A binder for this site on fungal ribosomal protein S16 has to deal with a chemically mixed surface. Along a strand and the nearby helices, hydrophobic side chains lie among charged and polar ones. Covering the first kind is generally favorable, while covering the second takes away water that some other partner must replace.

The target sequence is: MVVKIRLQRFGVKKHPFYHIVVSNARTARQSKPIEKLGTYDPIPQDGVKNIEINFLRTKYWIGVGAQPTDVVYKLLEKISLLPPKPHLSKKTEKEK

We start from this minibinder of 64 residues: GIARIEVPSPYRVLIFVADDEGLHLLLDARREGGDIIMYIYERPNVSDSVRDSAVEEALRILNQ

Co-folded model of the target and the binder:
Amino acid sequence: MVVKIRLQRFGVKKHPFYHIVVSNARTARQSKPIEKLGTYDPIPQDGVKNIEINFLRTKYWIGVGAQPTDVVYKLLEKISLLPPKPHLSKKTEKEK
Amino acid sequence: GIARIEVPSPYRVLIFVADDEGLHLLLDARREGGDIIMYIYERPNVSDSVRDSAVEEALRILNQ
């Protein structure tokens, strides 16, 4: 069973808003997740929070093998929850 | 880099960066029950390494 960390889209057309969630990769992507880890606002307002995240729960799921999608990985990398990928320019090939 | 760290309580850490307009909140980290919740603010010209340092420092303080 593969567990993923992925974004669920919420909000309205002018103000997109996402939940960062843990879900089974084989279940519906927008159905009830296993756990909500936080939120992401890609259009932050004037000094308002951009990302809210439960740090310990996210580290726990990563540690047990949950796989973030590429978009989520970039978010977690920017908030230093995950290290930068080793030598970024080959993240899709040359990977044995 | 990190310009200021405030610890208003054993359960909360505030980390600031500075620019030519003053101090700005970068990270508000809180211990709530058995969880650590981080509120991270978008700031121009904050490098990934500065953000990484802020997160690690907040964790160190909250996990004492």
């Amino acid at each position: 069973m593969v567990v993923k960390i992925r974004l669920q889209r919420f909000g309205v057309k002018k103000h997109p808003f996402y939940h960062i969630v843990v879900s089974n990769a084989r279940t519906a992507r927008q159905s009830k997740p296993i756990e909500k880890l936080g939120t992401y606002d890609p259009i932050p307002q004037d000094g308002v929070k951009n990302i809210e995240i439960n740090f310990l729960r996210t580290k726990y799921w990563i540690g047990v093998g949950a796989q973030p999608t590429d978009v989520v990985y970039k978010l977690l990398e920017k908030i230093s929850l995950l290290p930068p990928k080793p030598h970024l320019s080959k993240k899709t090939e040359k990977e044995k | 880099g990190i310009a200021r760290i405030e610890v208003p309580s054993p359960y909360r850490v505030l980390i600031f960066v500075a620019d030519d307009e003053g101090l700005h909140l970068l990270l508000d980290a809180r211990r709530e029950g058995g969880d650590i919740i981080m509120y991270i603010y978008e700031r121009p010209n904050v490098s990934d390494s500065v953000r990484d340092s802020a997160v690690e420092e907040a964790l160190r303080i909250l996990n004492q």

None of these binders has been made or tested, and all structures and binding effects are predictions. Each mutant is compared with the baseline, meaning the best design so far, and mutations always refer to the binder. The first baseline is the starting design, which has no reliably predicted position on the target.

Begin with E to L at position 42, in the binder's fourth strand. The mutant is predicted to bind worse. An acid gives way to a hydrophobic side chain, but neither design can be placed on the target with confidence, so there are no contacts to explain the difference. The baseline keeps E42.

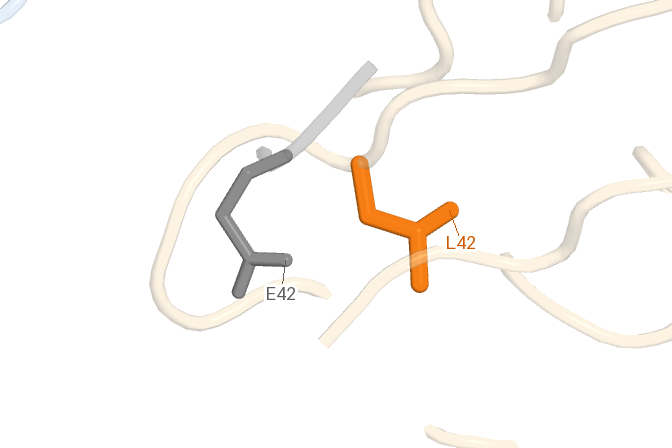
E to L at position 42, with the old binder laid onto the new pose, the old side chain gray and the new one orange; target residues, blue in these close-ups, are too distant here to be drawn. Throughout, dashed lines are the polar contacts of just the one model drawn; the description keeps to bonds found in a majority of the models.

Now take I to F at position 40 together with E to N at position 42. This mutant outperforms the start by a wide margin in silico and becomes the baseline. A defined complex appears, with the fourth strand lying alongside the target's strand. Binder F40 makes backbone hydrogen bonds with target N50 and I51 and packs against target I51 and I79. Binder N42 pairs its backbone with target G47 and V48, hydrogen-bonds to the backbone of target Q45, and rests against target Q45 and N50. The larger ring plausibly anchors the strand on a hydrophobic patch, but removing the acid may also matter, and we cannot separate the two.

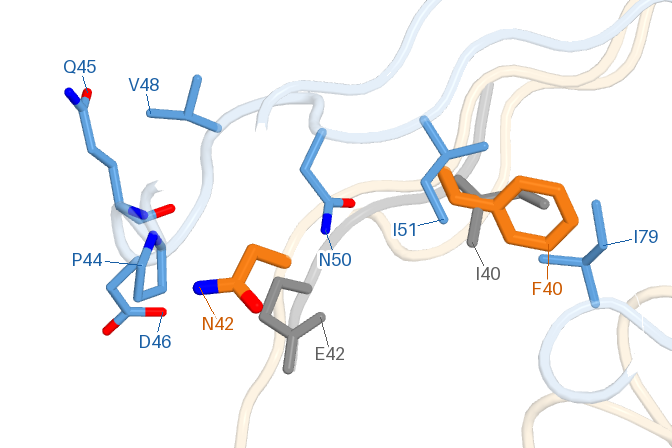
E to N at position 42 and I to F at position 40, with target residues including Q45, V48, N50, I51 and I79.

The next mutant combines I to V at position 37, M to R at position 38 and Y to Q at position 39. It is predicted to bind far worse and is dropped. In the baseline, binder I37 touches target N54, binder Y39 lies against target K49 and E52, and binder M38 pairs with the backbone of target I53 while packing against target F55. The mutant no longer docks convincingly. Putting a charge where methionine meets an aromatic ring is a likely cost, though the other mutations may contribute.

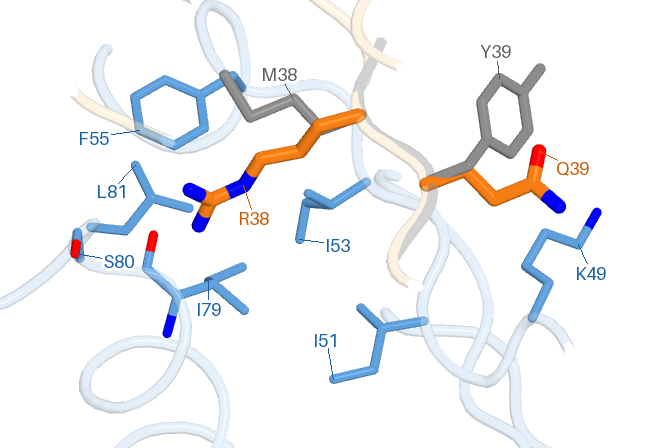
M to R at position 38 and Y to Q at position 39, laid onto the earlier pose, with target residues including K49, I51, I53, F55 and I79.

Consider D to Q at position 35, I to N at position 37 and R to L at position 43. Together they underperform badly in silico, so the baseline stands. Before the change, binder D35 hydrogen-bonds to target N54, binder I37 packs against the same residue, and binder R43, in a loop, forms a salt bridge with target D46. Afterward there is no dependable binding position. Disturbing both ends of the paired strand at once may be too much, but no single mutation can be blamed.

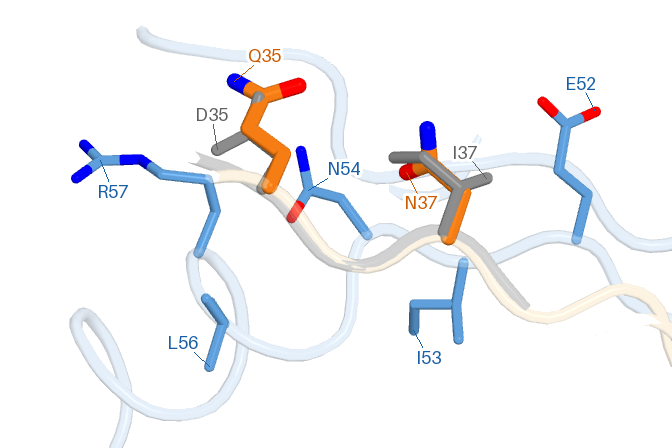
D to Q at position 35 and I to N at position 37, with target E52, I53, N54, L56 and R57.

With N to L at position 42 alone, the design is predicted to bind better, and L42 enters the baseline. The asparagine's hydrogen bonds to target Q45, G47 and V48 go. The leucine instead packs against target N50, I51 and K78, and its backbone hydrogen-bonds to target N50. Contact with target G47 also passes from binder R43 to Y41. Leucine probably extends the hydrophobic patch beside binder F40. Recall that it is unfavorable in the starting design, which suggests that it helps only once the strand is held in place.

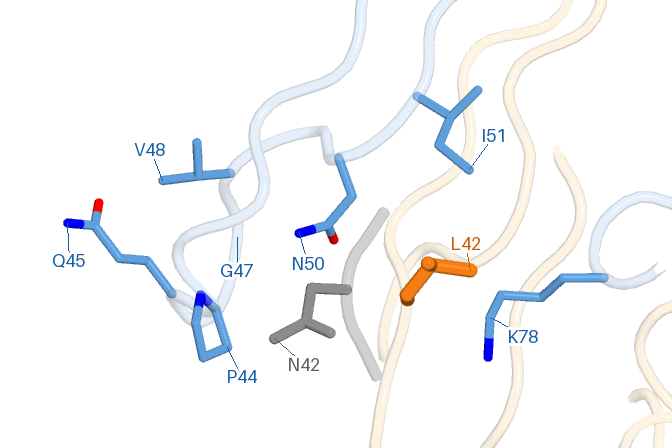
N to L at position 42, with target residues including Q45, G47, V48, N50, I51 and K78.

Next, pair I to M at position 37 with L to S at position 59, in the binder's helix. The pair underperforms in silico and is not kept. Binder M37 reaches target E52 and I53 as well as N54, but binder S59 only grazes target F55, against which the leucine packs. Binder L42 and R51 also lose their packing against target K78. A reasonable reading is that wider contact along the strand does not pay for uncovering an aromatic ring.

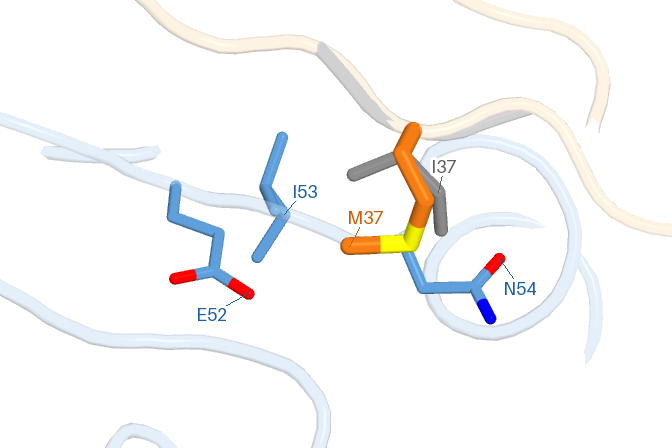
I to M at position 37, with target E52, I53 and N54.

Another mutant carries I to H at position 36, Y to K at position 39 and R to E at position 51. It is predicted to bind worse, leaving the baseline unchanged. Binder H36 keeps the backbone hydrogen bond with target F55 and the contact with target L56, but no longer packs against F55. Binder K39 trades target K49 for N50 while staying on E52, and binder F40 loses its packing against target I51. The charges look better matched, since binder E51 replaces a repulsion with a salt bridge to target K78 and binder R30 gains one to target E52. The lost hydrophobic packing may outweigh those gains.

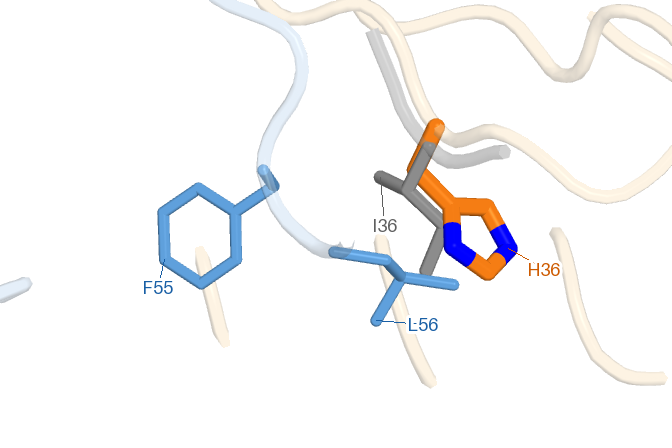
I to H at position 36, with target F55 and L56.

What about I to V at position 36 with Y to D at position 41? Predicted binding is about the same, and neither is adopted. Valine preserves the isoleucine's backbone bond to target F55 and its packing against target F55 and L56. Binder D41 touches only target K49, where the tyrosine also covers G47 and V48. Elsewhere, binder L25 gains contact with target K49, and binder R51 stops packing against target K78. In this combination, a smaller hydrophobic residue seems sufficient at position 36.

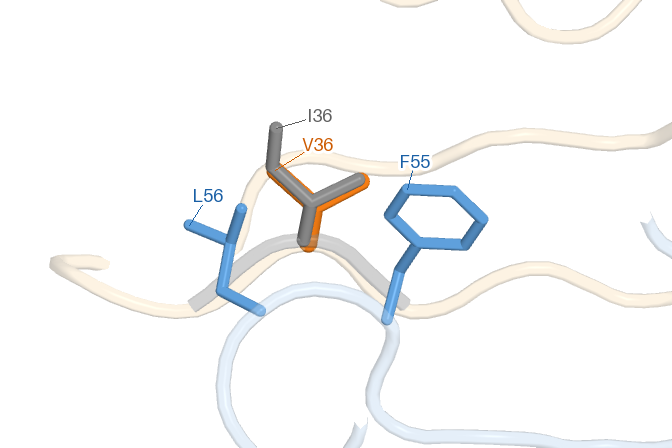
I to V at position 36, with target F55 and L56.

Turn to R to I at position 51, in the helix. This mutant outperforms the baseline in silico and replaces it. The arginine hydrogen-bonds to the backbone of target K78, but also brings its positive charge close to that lysine. Isoleucine keeps the packing without the charge, and binder D48 gains a salt bridge to target K78, although binder L42 loses contact with target I51. Relief of repulsion is a plausible reason, but the earlier mutant containing E51 shows that it does not guarantee a gain. Remember that much of a lysine is hydrocarbon, which suits a nonpolar neighbor.

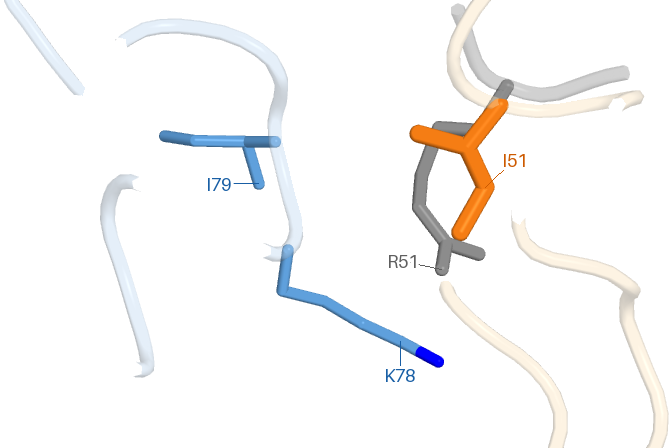
R to I at position 51, with target K78 and I79.

On its own, Y to K at position 39 leaves predicted binding essentially unchanged, so the baseline retains tyrosine. Binder K39 stays against target E52 but leaves target K49. The strand pairing adjusts, as binder L42 gains a backbone hydrogen bond with target K49 and binder F40 loses its bond with target N50. Binder I37 and R43 gain packing while Y41 loses some, and these exchanges appear to cancel.

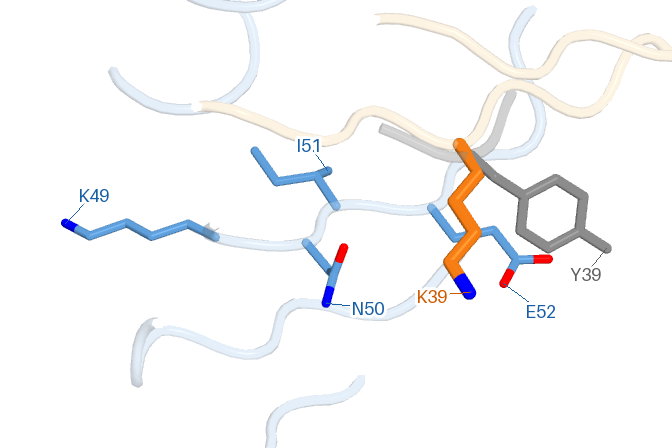
Y to K at position 39, with target K49, N50, I51 and E52.

The mutant with L to I at position 59 performs on a par with the baseline in silico and is not retained. Both isomers pack against target F55, and no other contacts change. The exact branching seems to matter little here.

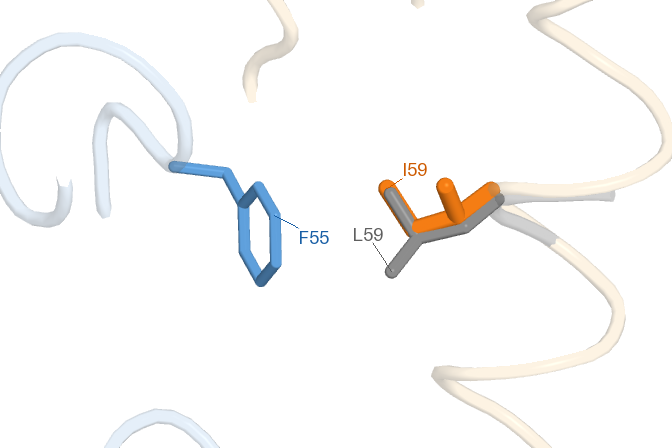
L to I at position 59, with target F55.

Now combine Y to K at position 39, Y to R at position 41 and D to K at position 52. The result is predicted to bind better, and all three join the baseline. Binder K39 again rests against target E52. Binder R41 keeps the tyrosine's contact with target V48, gives up target G47 and K49, and adds a hydrogen bond to target N50. Binder K52 packs against target S80, to which the aspartate hydrogen-bonds. The backbone pairing adjusts as it does with K39 alone, while binder L42 loses its bond to target N50 and binder R43 its salt bridge to target D46. Since K39 alone is neutral, the gain presumably involves R41, K52 or the combination.

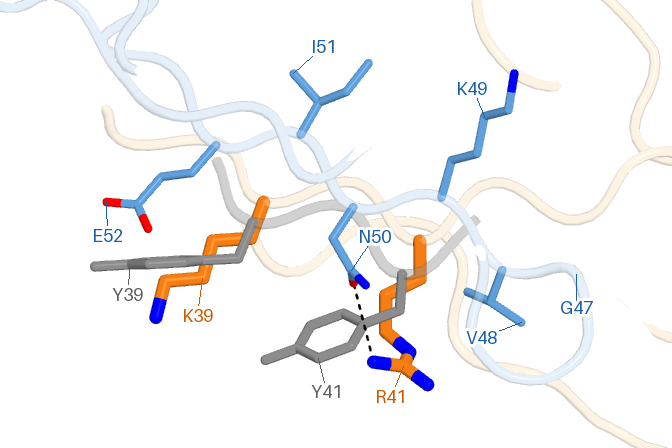
Y to R at position 41 and Y to K at position 39, with target residues G47 through E52.

Take G to D at position 34 with V to E at position 50. They make no appreciable difference in silico and are left out. Loop position 34 only brushes target L56 with either residue, and helix position 50 has no lasting contact with the target. Binder K52 loses its contact with target S80 at no evident cost.

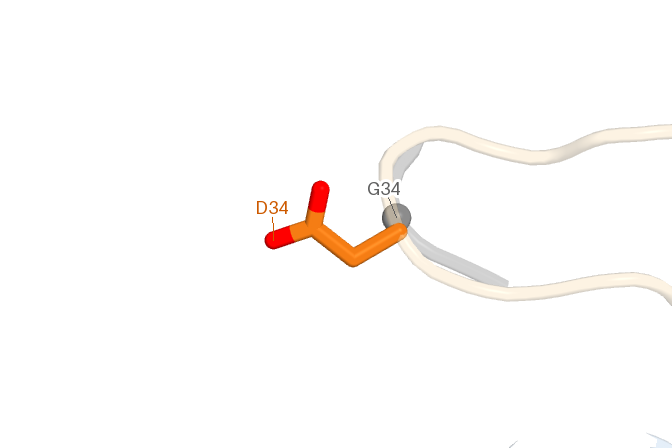
G to D at position 34, with no target residue near enough to be drawn.

After P to K at position 44, the design is predicted to bind about as well as before, and the proline stays. This loop residue has only a glancing contact with target G47, and the lysine finds no steady partner, so the position appears peripheral.

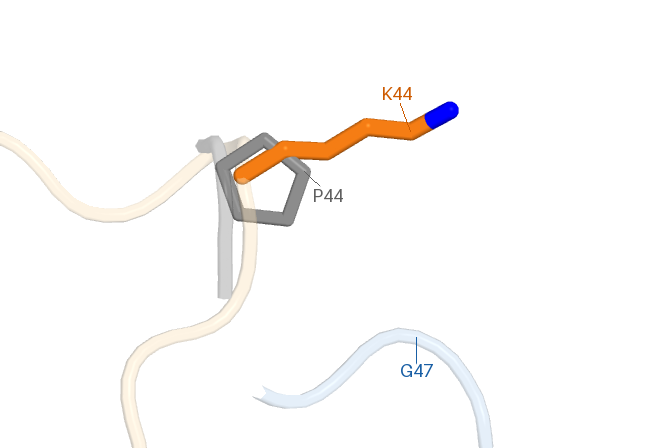
P to K at position 44, with target G47.

With L to F at position 59, the mutant roughly ties the baseline in silico and does not replace it. The ring reaches target L56 as well as F55. Binder F40 gains contact with target F55 while binder I36 loses it, so the added bulk seems mainly to redistribute the packing.

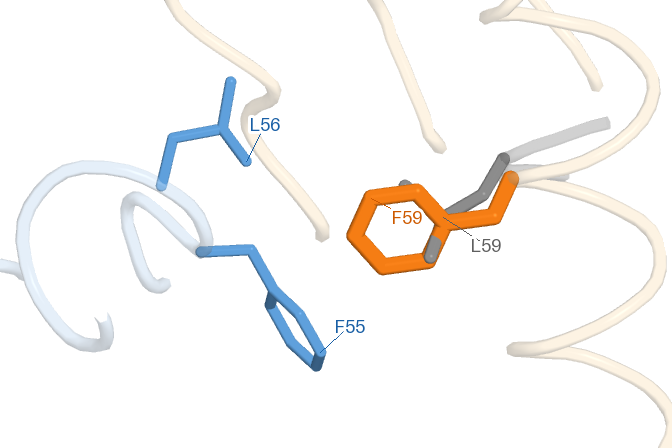
L to F at position 59, with target F55 and L56.

Consider I to K at position 37. Predicted binding hardly moves, and the baseline keeps isoleucine. The lysine forms a salt bridge with target E52 but gives up contact with target N54. Binder D35 shifts its hydrogen bonding from target N54 to the backbone of target F55 and L56, and binder I36 stops packing against those two residues. The new charge pair may simply be offset by the lost packing.

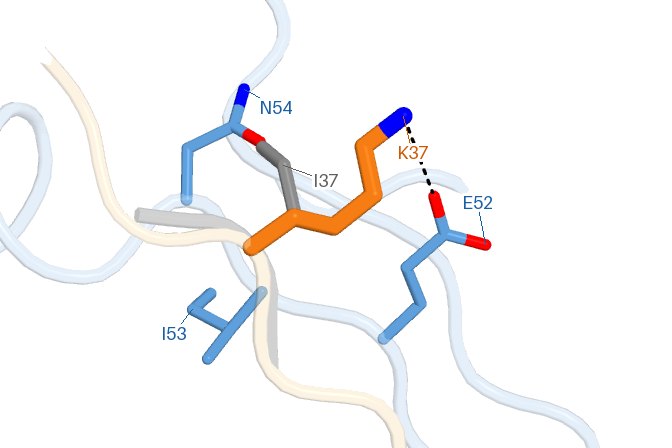
I to K at position 37, with target E52, I53 and N54.

The best design of the series is: GIARIEVPSPYRVLIFVADDEGLHLLLDARREGGDIIMKFRLRPNVSDSVIKSAVEEALRILNQ

It differs from the start by K39, F40, R41, L42, I51 and K52. It is predicted to bind far better, with a confidently modelled interface.

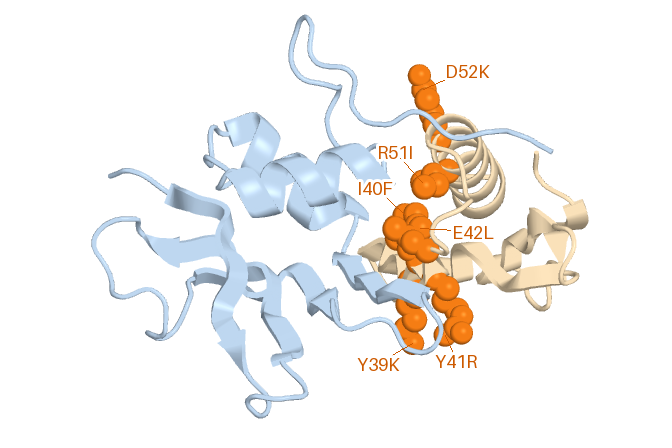
The whole final complex, with the target pale blue, the binder pale orange and the side chains that differ from the start as orange spheres.

What does this target want from a binder? The predictions favor a strand that pairs with the target's own, with the backbones of binder positions 36, 38, 40 and 42 hydrogen-bonded to target F55, I53, I51 and K49, respectively. They favor hydrophobic side chains at these alternating positions: isoleucine or perhaps valine at 36 and methionine at 38 against target F55, phenylalanine at 40 against target I51 and I79, and, once the strand is docked, leucine at 42 against target K78.

The binder's helix completes this surface. Binder V55 and position 59 cover target F55, with leucine, isoleucine and phenylalanine serving about equally at 59. Target K78 is best met by a nonpolar residue at binder position 51, with binder D48 pairing with its charge. Long basic residues suit binder positions 39, 41 and 52 as a set, near target E52, N50 and S80, while binder positions 34, 44 and 50 tolerate the changes tried.

The predictions argue against a positive charge at binder position 51. They also disfavor polar or charged residues at binder positions 36, 38 and 59, and changing binder D35, I37 and R43 together, though that evidence comes from combined mutations. Above all, they give no reason to trade hydrophobic packing around target F55 for an extra salt bridge.